Ranking nanobody variants against a Tistrella ACT domain-containing protein

The target is an ACT domain-containing protein from Tistrella: MLTATLSTTTAHLAPAAEAVAPATACFFVVAAAEVGTMSRVLEVFALRSLLPSRWHSQRVGGRADEVHIDVQLDDVVPGEAEKLARKLRQLVEVRQVLITFKAVAD

The starting nanobody, numbered sequentially along its chain, is: QWQLVESGGGLVQAGGSLRLSCTASGFTLSIALVGWYRQTAGNEREWVAFIFPSGRTKYADSVKGRFTISRDNAKNTVYLQMNSLKPEDTAVYYCAALALTPSGETHWGQGTPVTVSS

Structure prediction before any mutation:
């Protein structure tokens, strides 16, 4: 389970300093495919005045047992991304949340 | 092809009012989270207001009671009614929308400038 992991693509960068700088966070959300699930997931971001830059959702399983929601949020520090992930996990419909971060070129 | 086009900006005296419009083509705003942001030179964009697909609204503390966001689905248009304008409201105002479709991206308009003179 990846909940706060920086992308492995940064493994070749020389600095090992802890990144507190803003990055692009990618949330992978597994939730029950119920009415309102996507709206409740979106509210976690919008209540903090955050507008995701990308949103991708796909129903999986037989009769829509689950929905997988990929949410991209630009310009977020890792600590704030972790807080958002904790909020998402508190939703009754949400079964799992993983975070990855896009690599920073410098 | 889709677009967001803002209009309604201009020069207004402090205490005055303006109504900004954001009209979408190529996609439907009624299924989108639509927001207004504003930006002054050299600063990051500041969130102003959201309207949700449900019609629920949210506002920044700095504009509560003065600004109202609304939607006209027949015109595929979202409005920002700005009352009791202050010089601090001077900015370029941007409309942004994220449609809750299986594969959605946030779309931004080009911005409409608002100047509030004292």
């Amino acid at each position: 389970m990846l909940t706060a992991t920086l992308s492995t693509t940064t493994a070749h960068l020389a600095p090992a300093a802890e990144a507190v700088a803003p990055a692009t966070a990618c949330f992978f959300v597994v939730a029950a495919a119920e009415v309102g699930t996507m709206s409740r997931v979106l509210e976690v971001f919008a209540l903090r005045s955050l507008l995701p830059s990308r949103w991708h959702s796909q129903r999986v399983g037989g009769r829509a047992d689950e929905v997988h929601i990929d949410v991209q949020l630009d310009d977020v520090v890792p600590g704030e991304a972790e807080k958002l992930a904790r909020k998402l996990r508190q939703l009754v419909e949400v079964r799992q949340v993983l975070i990855t971060f896009k690599a920073v070129a410098d | 092809q889709w677009q967001l086009v803002e209009s309604g900006g201009g020069l207004v005296q402090a205490g005055g009012s303006l109504r900004l419009s954001c009209t979408a083509s190529g996609f439907t705003l009624s299924i989108a989270l639509v927001g207004w942001y504003r930006q002054t030179a050299g600063n990051e964009r500041e969130w102003v207001a959201f309207i949700f697909p449900s019609g629920r609204t949210k506002y920044a503390d700095s504009v509560k009671g003065r600004f109202t966001i609304s939607r006209d689905n027949a015109k595929n248009t979202v409005y920002l009614q700005m009352n009791s304008l202050k010089p601090e409201d001077t900015a370029v105002y941007y409309c942004a929308a994220l449609a809750l479709t299986p594969s959605g991206e946030t779309h931004w308009g080009q911005g409409t400038p608002v100047t509030v003179s004292s």

All structures and binding outcomes here are computed predictions, and none has been measured.

Q: What happens with A96->L and T106->N, both in the binder's CDR3?

A: Computed binding goes down sharply. A96 only grazes target L51, while T106 lies against target L51 and S53 and hydrogen-bonds to the backbone of target P52 and S53. The variant cannot be placed reliably on the target, and neither edit can be blamed alone.

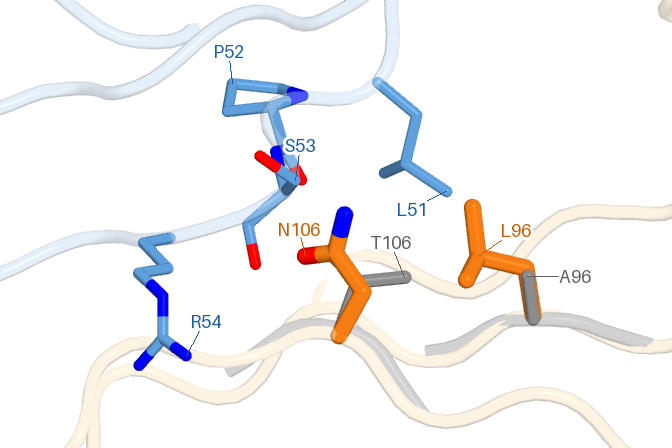
A96->L and T106->N are overlaid on the earlier pose near target L51, P52, S53 and R54, with old side chains gray, new ones orange and target residues blue. In every panel, a dashed line is a polar contact in that particular model; the text follows the consensus of the predictions, so the two can differ.

Q: How does T106->V fare by itself?

A: It ranks lower than the starting baseline and has no dependable pose. Valine keeps threonine's branched shape but lacks the hydroxyl that bonds to the backbone of target P52. A branched side chain may fit poorly here when it cannot make that bond.

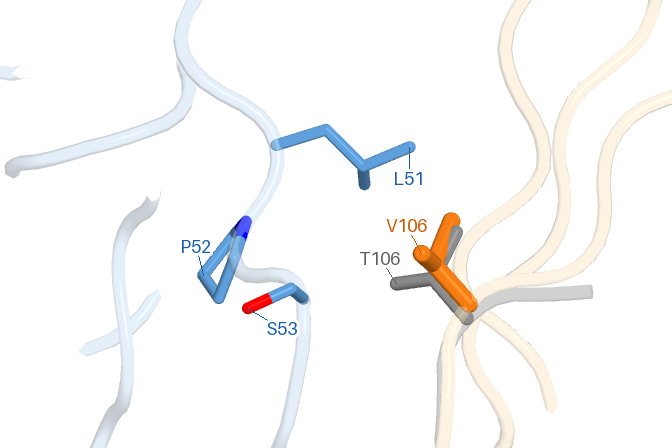
T106->V is shown beside target L51, P52 and S53.

Q: What about F52->T in CDR2 together with T106->A?

A: The pair is predicted to strengthen binding, and both edits enter the baseline. F52 rests on target E43 and A46, whereas the smaller T52 only brushes E43. A106 gives up the bond to target P52 but keeps the contacts with target L51 and S53, including the backbone bond to S53. Binder framework residue W108 also settles against target L51. Smaller side chains may let the nanobody seat better, though this variant cannot divide the credit.

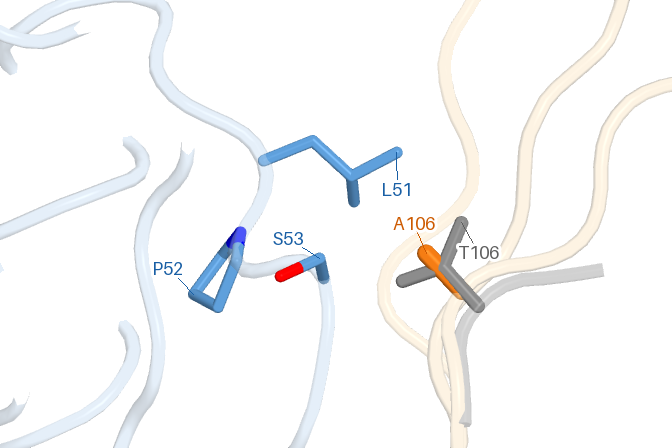
T106->A is shown with target L51, P52 and S53.

Q: What does S103->Q do in CDR3?

A: It is predicted to be neutral, so S103 stays. Serine skims target W55 and H56, and the longer glutamine makes fuller contact with H56, to no evident benefit.

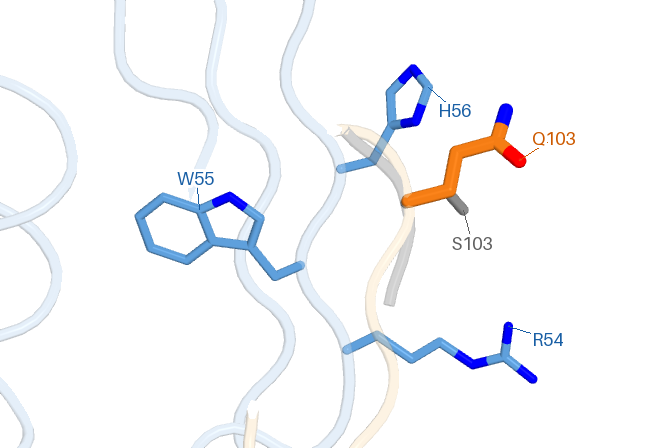
S103->Q appears near target R54, W55 and H56.

Q: How do the CDR3 edits L98->V and G104->N fare together?

A: They are expected to reduce affinity greatly. L98 nestles against target P52 and W55, and the G104 backbone bonds to that of W55. Valine shortens a hydrophobic contact and asparagine adds bulk beside a backbone pairing, so either could explain why no reliable pose emerges.

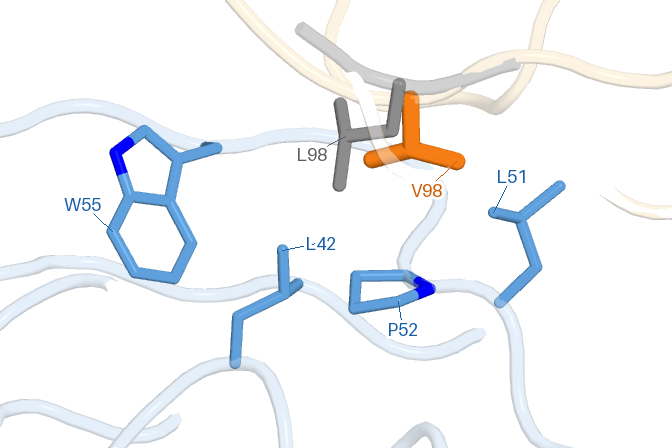
L98->V is overlaid on the earlier pose among target L42, L51, P52 and W55.

Q: What follows from T52->R in CDR2?

A: The variant ranks far lower, and its placement is uncertain. T52 makes only light contact with target E43. Arginine could in principle pair with that glutamate, but its long side chain may not fit against the target helix.

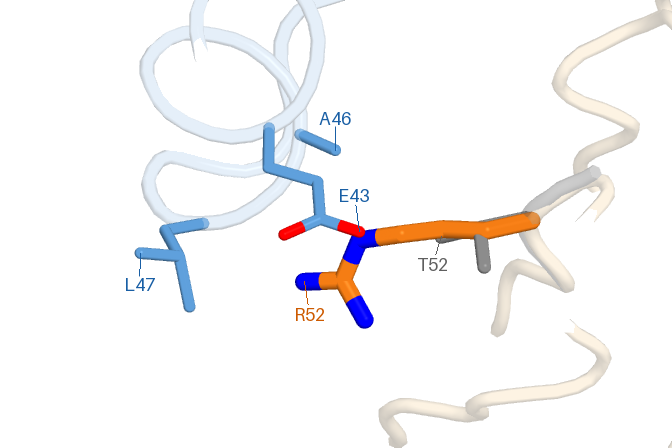
T52->R is overlaid on the earlier pose beside target E43, A46 and L47.

Q: What is the effect of G104->Q?

A: It is predicted to be strongly deleterious. Glycine pairs with the backbone of target W55, while the glutamine variant finds no convincing pose. A side chain this long may disturb the pairing.

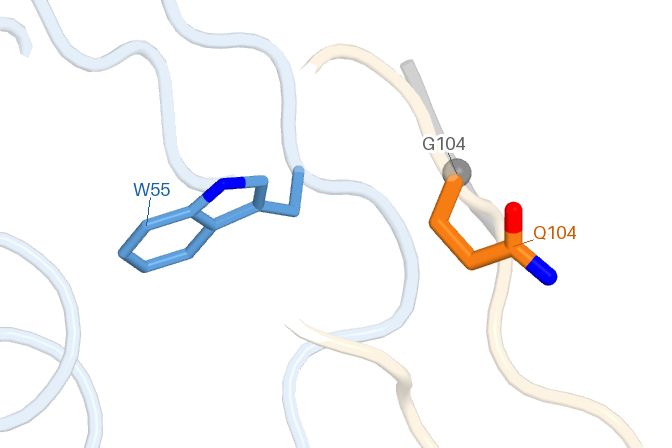
G104->Q is shown next to target W55.

Q: And L100->S, also in CDR3?

A: Computed binding falls steeply. L100 covers target S39, L42 and W55, a largely hydrophobic patch spanning helix and strand. Small, polar serine probably cannot fill that space, and the modelled complex becomes unreliable.

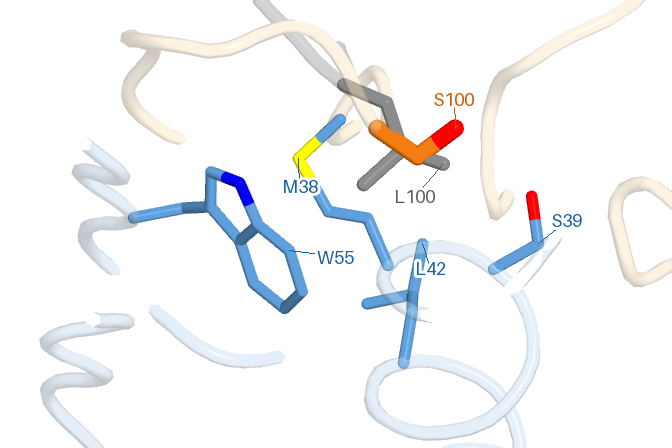
L100->S is shown with target M38, S39, L42 and W55.

Q: How does L98->Y compare with the baseline?

A: It is predicted to weaken binding severely, leaving no trustworthy pose. Leucine fits against target P52 and W55, where tyrosine's larger, rigid ring and polar tip may be hard to accommodate.

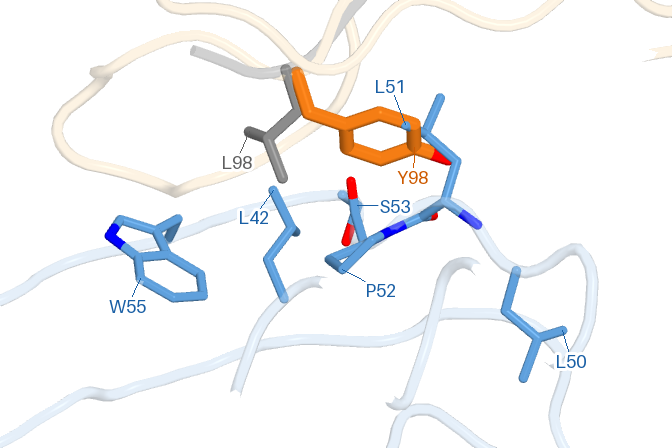
L98->Y is overlaid on the earlier pose near target L42, L51, P52 and W55.

Q: What does G104->S do?

A: Computed binding goes up sharply, and S104 joins the baseline. Serine keeps glycine's backbone bond to target W55. Elsewhere, binder L100 loses contact with target S39, and binder P102 loses a hydrogen bond to target H56, so the contacts do not explain the gain. One possibility is that serine steadies the loop while remaining small enough to fit.

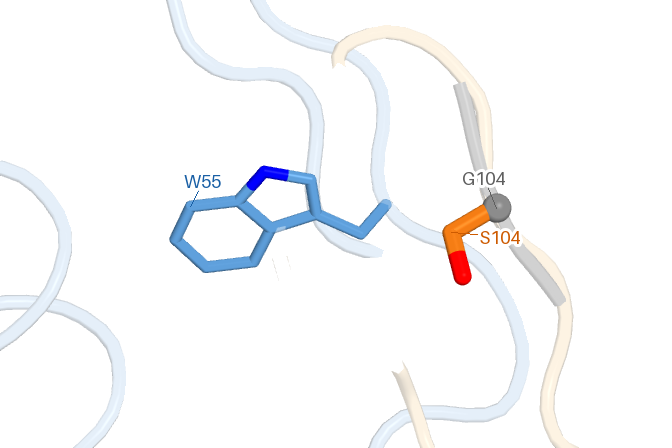
G104->S appears beside target W55.

Q: What comes of T101->G in the same loop?

A: The ranking is essentially unchanged, and T101 is retained. Threonine hardly meets target W55 and S57, whereas glycine hydrogen-bonds to both through its backbone, and binder L100 gains contact with target M38 and S39. Glycine's flexibility may offset these additions.

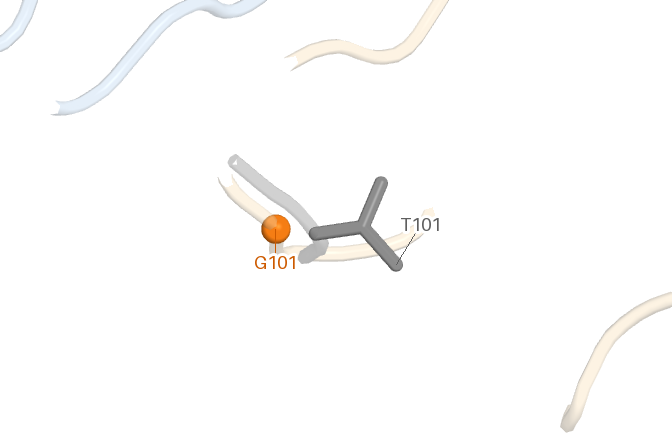
T101->G is shown with no target residue close enough to be drawn.

Q: How does F50->S in CDR2 fare?

A: It is expected to reduce affinity greatly. The binder's phenylalanine spreads across target A46, S49, L50 and L51, where the helix runs into a loop. Serine cannot cover that surface, which likely explains the lack of a dependable pose.

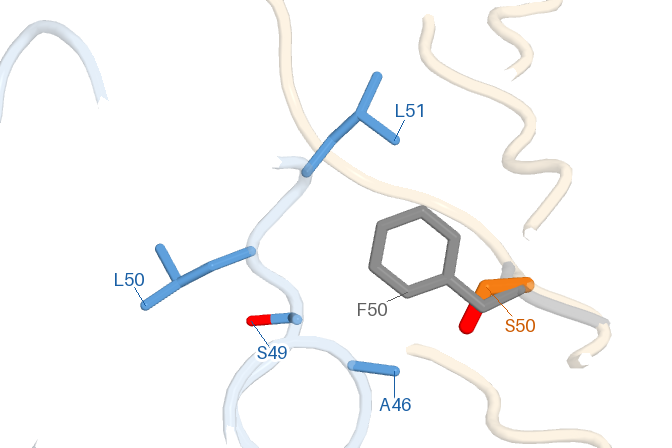
F50->S is overlaid on the earlier pose by target A46, S49, L50 and L51.

Q: What about K58->L, also in CDR2?

A: This edit is predicted to be beneficial and is carried into the baseline. Lysine touches target L47 and hydrogen-bonds to its backbone. Leucine forgoes the bond but lies against both target A46 and L47, suggesting that this nonpolar end of the helix suits a hydrophobic partner.

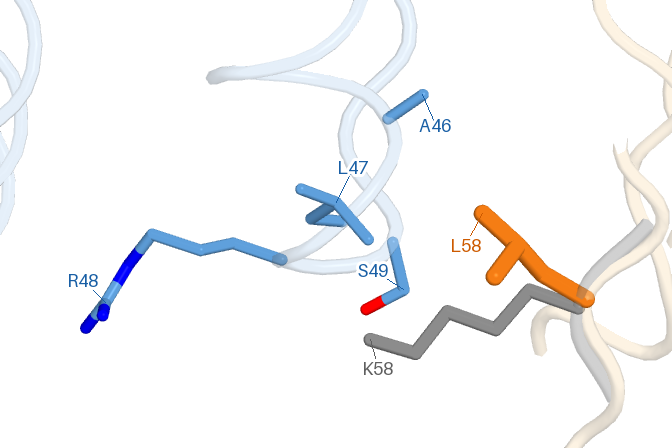
K58->L is shown with target A46, L47, R48 and S49.

Q: What happens when T52->F restores the starting residue?

A: Computed binding goes down, so T52 stays. Phenylalanine presses on target E43 and A46, which threonine only skims. However, binder P53 loses contact with target L42, binder S54 loses its hydrogen bond to target E43, and binder L58 leaves target A46. The ring seems to gain its contacts at its neighbours' expense.

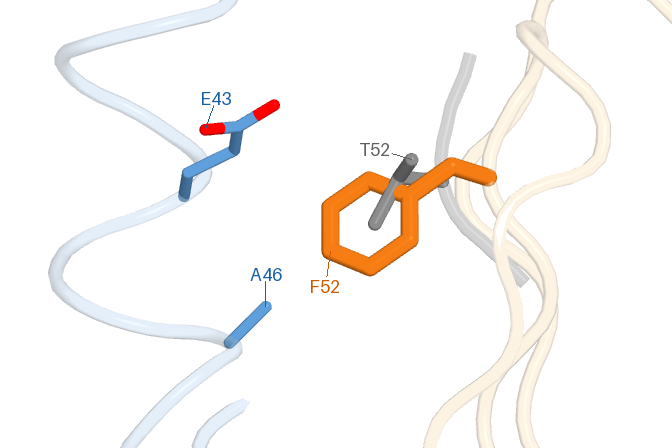
T52->F appears against target E43 and A46.

Q: And if T52->F comes with I31->D in CDR1?

A: The variant ranks far below the baseline. F52 again meets target E43 and A46, and the same contacts of binder P53 and S54 disappear, as does that of binder F50 with target L50. New hydrogen bonds from binder Y37 to target S49 and binder P102 to target H56 do not compensate. The drop exceeds that of T52->F alone, which implicates I31->D, but neither residue at 31 contacts the target steadily, so any cost is probably indirect.

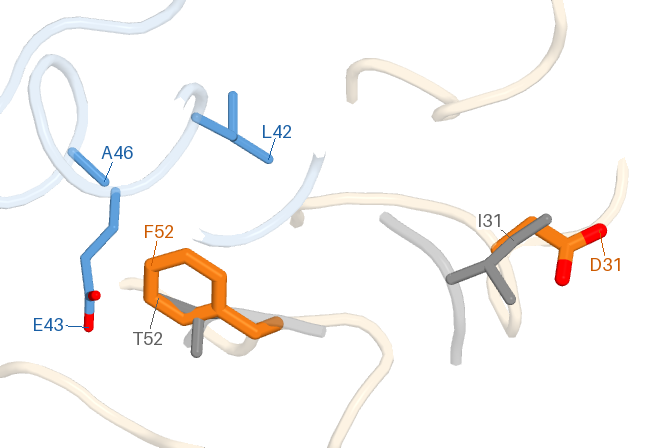
T52->F and I31->D are shown with target L42, E43 and A46.

Q: What is the result of F50->Y combined with A106->T?

A: The pair is predicted to weaken binding greatly. Both positions keep their contacts, Y50 adds a hydrogen bond to the backbone of target L51, and T106 adds one to that of target P52. Binder Y37 also gains contact with target L51. These contacts do not account for the loss, and neither edit is isolated, though burying extra hydroxyls could cost more than their bonds return.

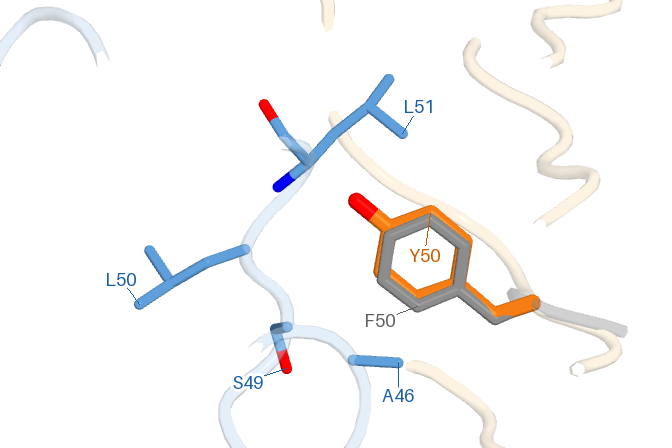
F50->Y is shown beside target A46, S49, L50 and L51.

Q: Which variant ranks highest overall?

A: The one carrying F52->T, K58->L, G104->S and T106->A, which ranks far higher than the start: QWQLVESGGGLVQAGGSLRLSCTASGFTLSIALVGWYRQTAGNEREWVAFITPSGRTLYADSVKGRFTISRDNAKNTVYLQMNSLKPEDTAVYYCAALALTPSSEAHWGQGTPVTVSS

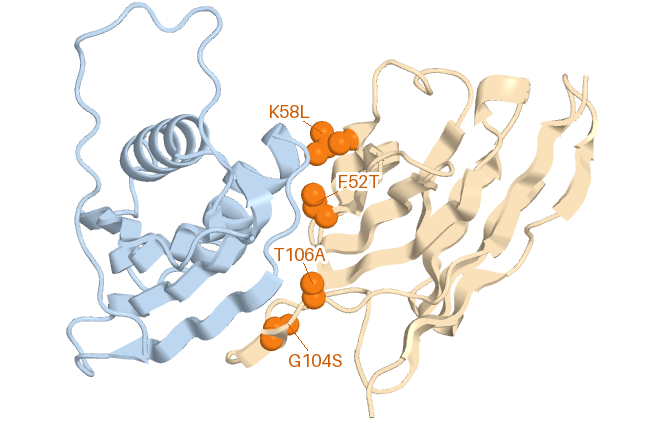
The final complex shows the target in pale blue and the binder in pale orange, with side chains that differ from the start as orange spheres.

Q: What does this target want from a binder?

A: The predictions favor hydrophobic cover over the target's helix, adjoining loop and W55. Binder L33 and F50 cover target A46 and L51, binder L58 meets target L47, and binder L98 and L100 both rest on target W55. Polar groups complete the site, with binder S54 and R56 engaging target E43 and binder E105 forming a salt bridge with target R54.

They also favor backbone pairing from binder P102, S104 and A106 to target S57, W55 and S53, with serine preferred at binder position 104, alanine accepted at 106 and compact threonine preferred at 52. On the binder, they argue against bulky residues at 52 or 104, tyrosine at 98, valine at 106, and serine in place of F50 or L100. Extra contacts alone do not ensure better predicted binding.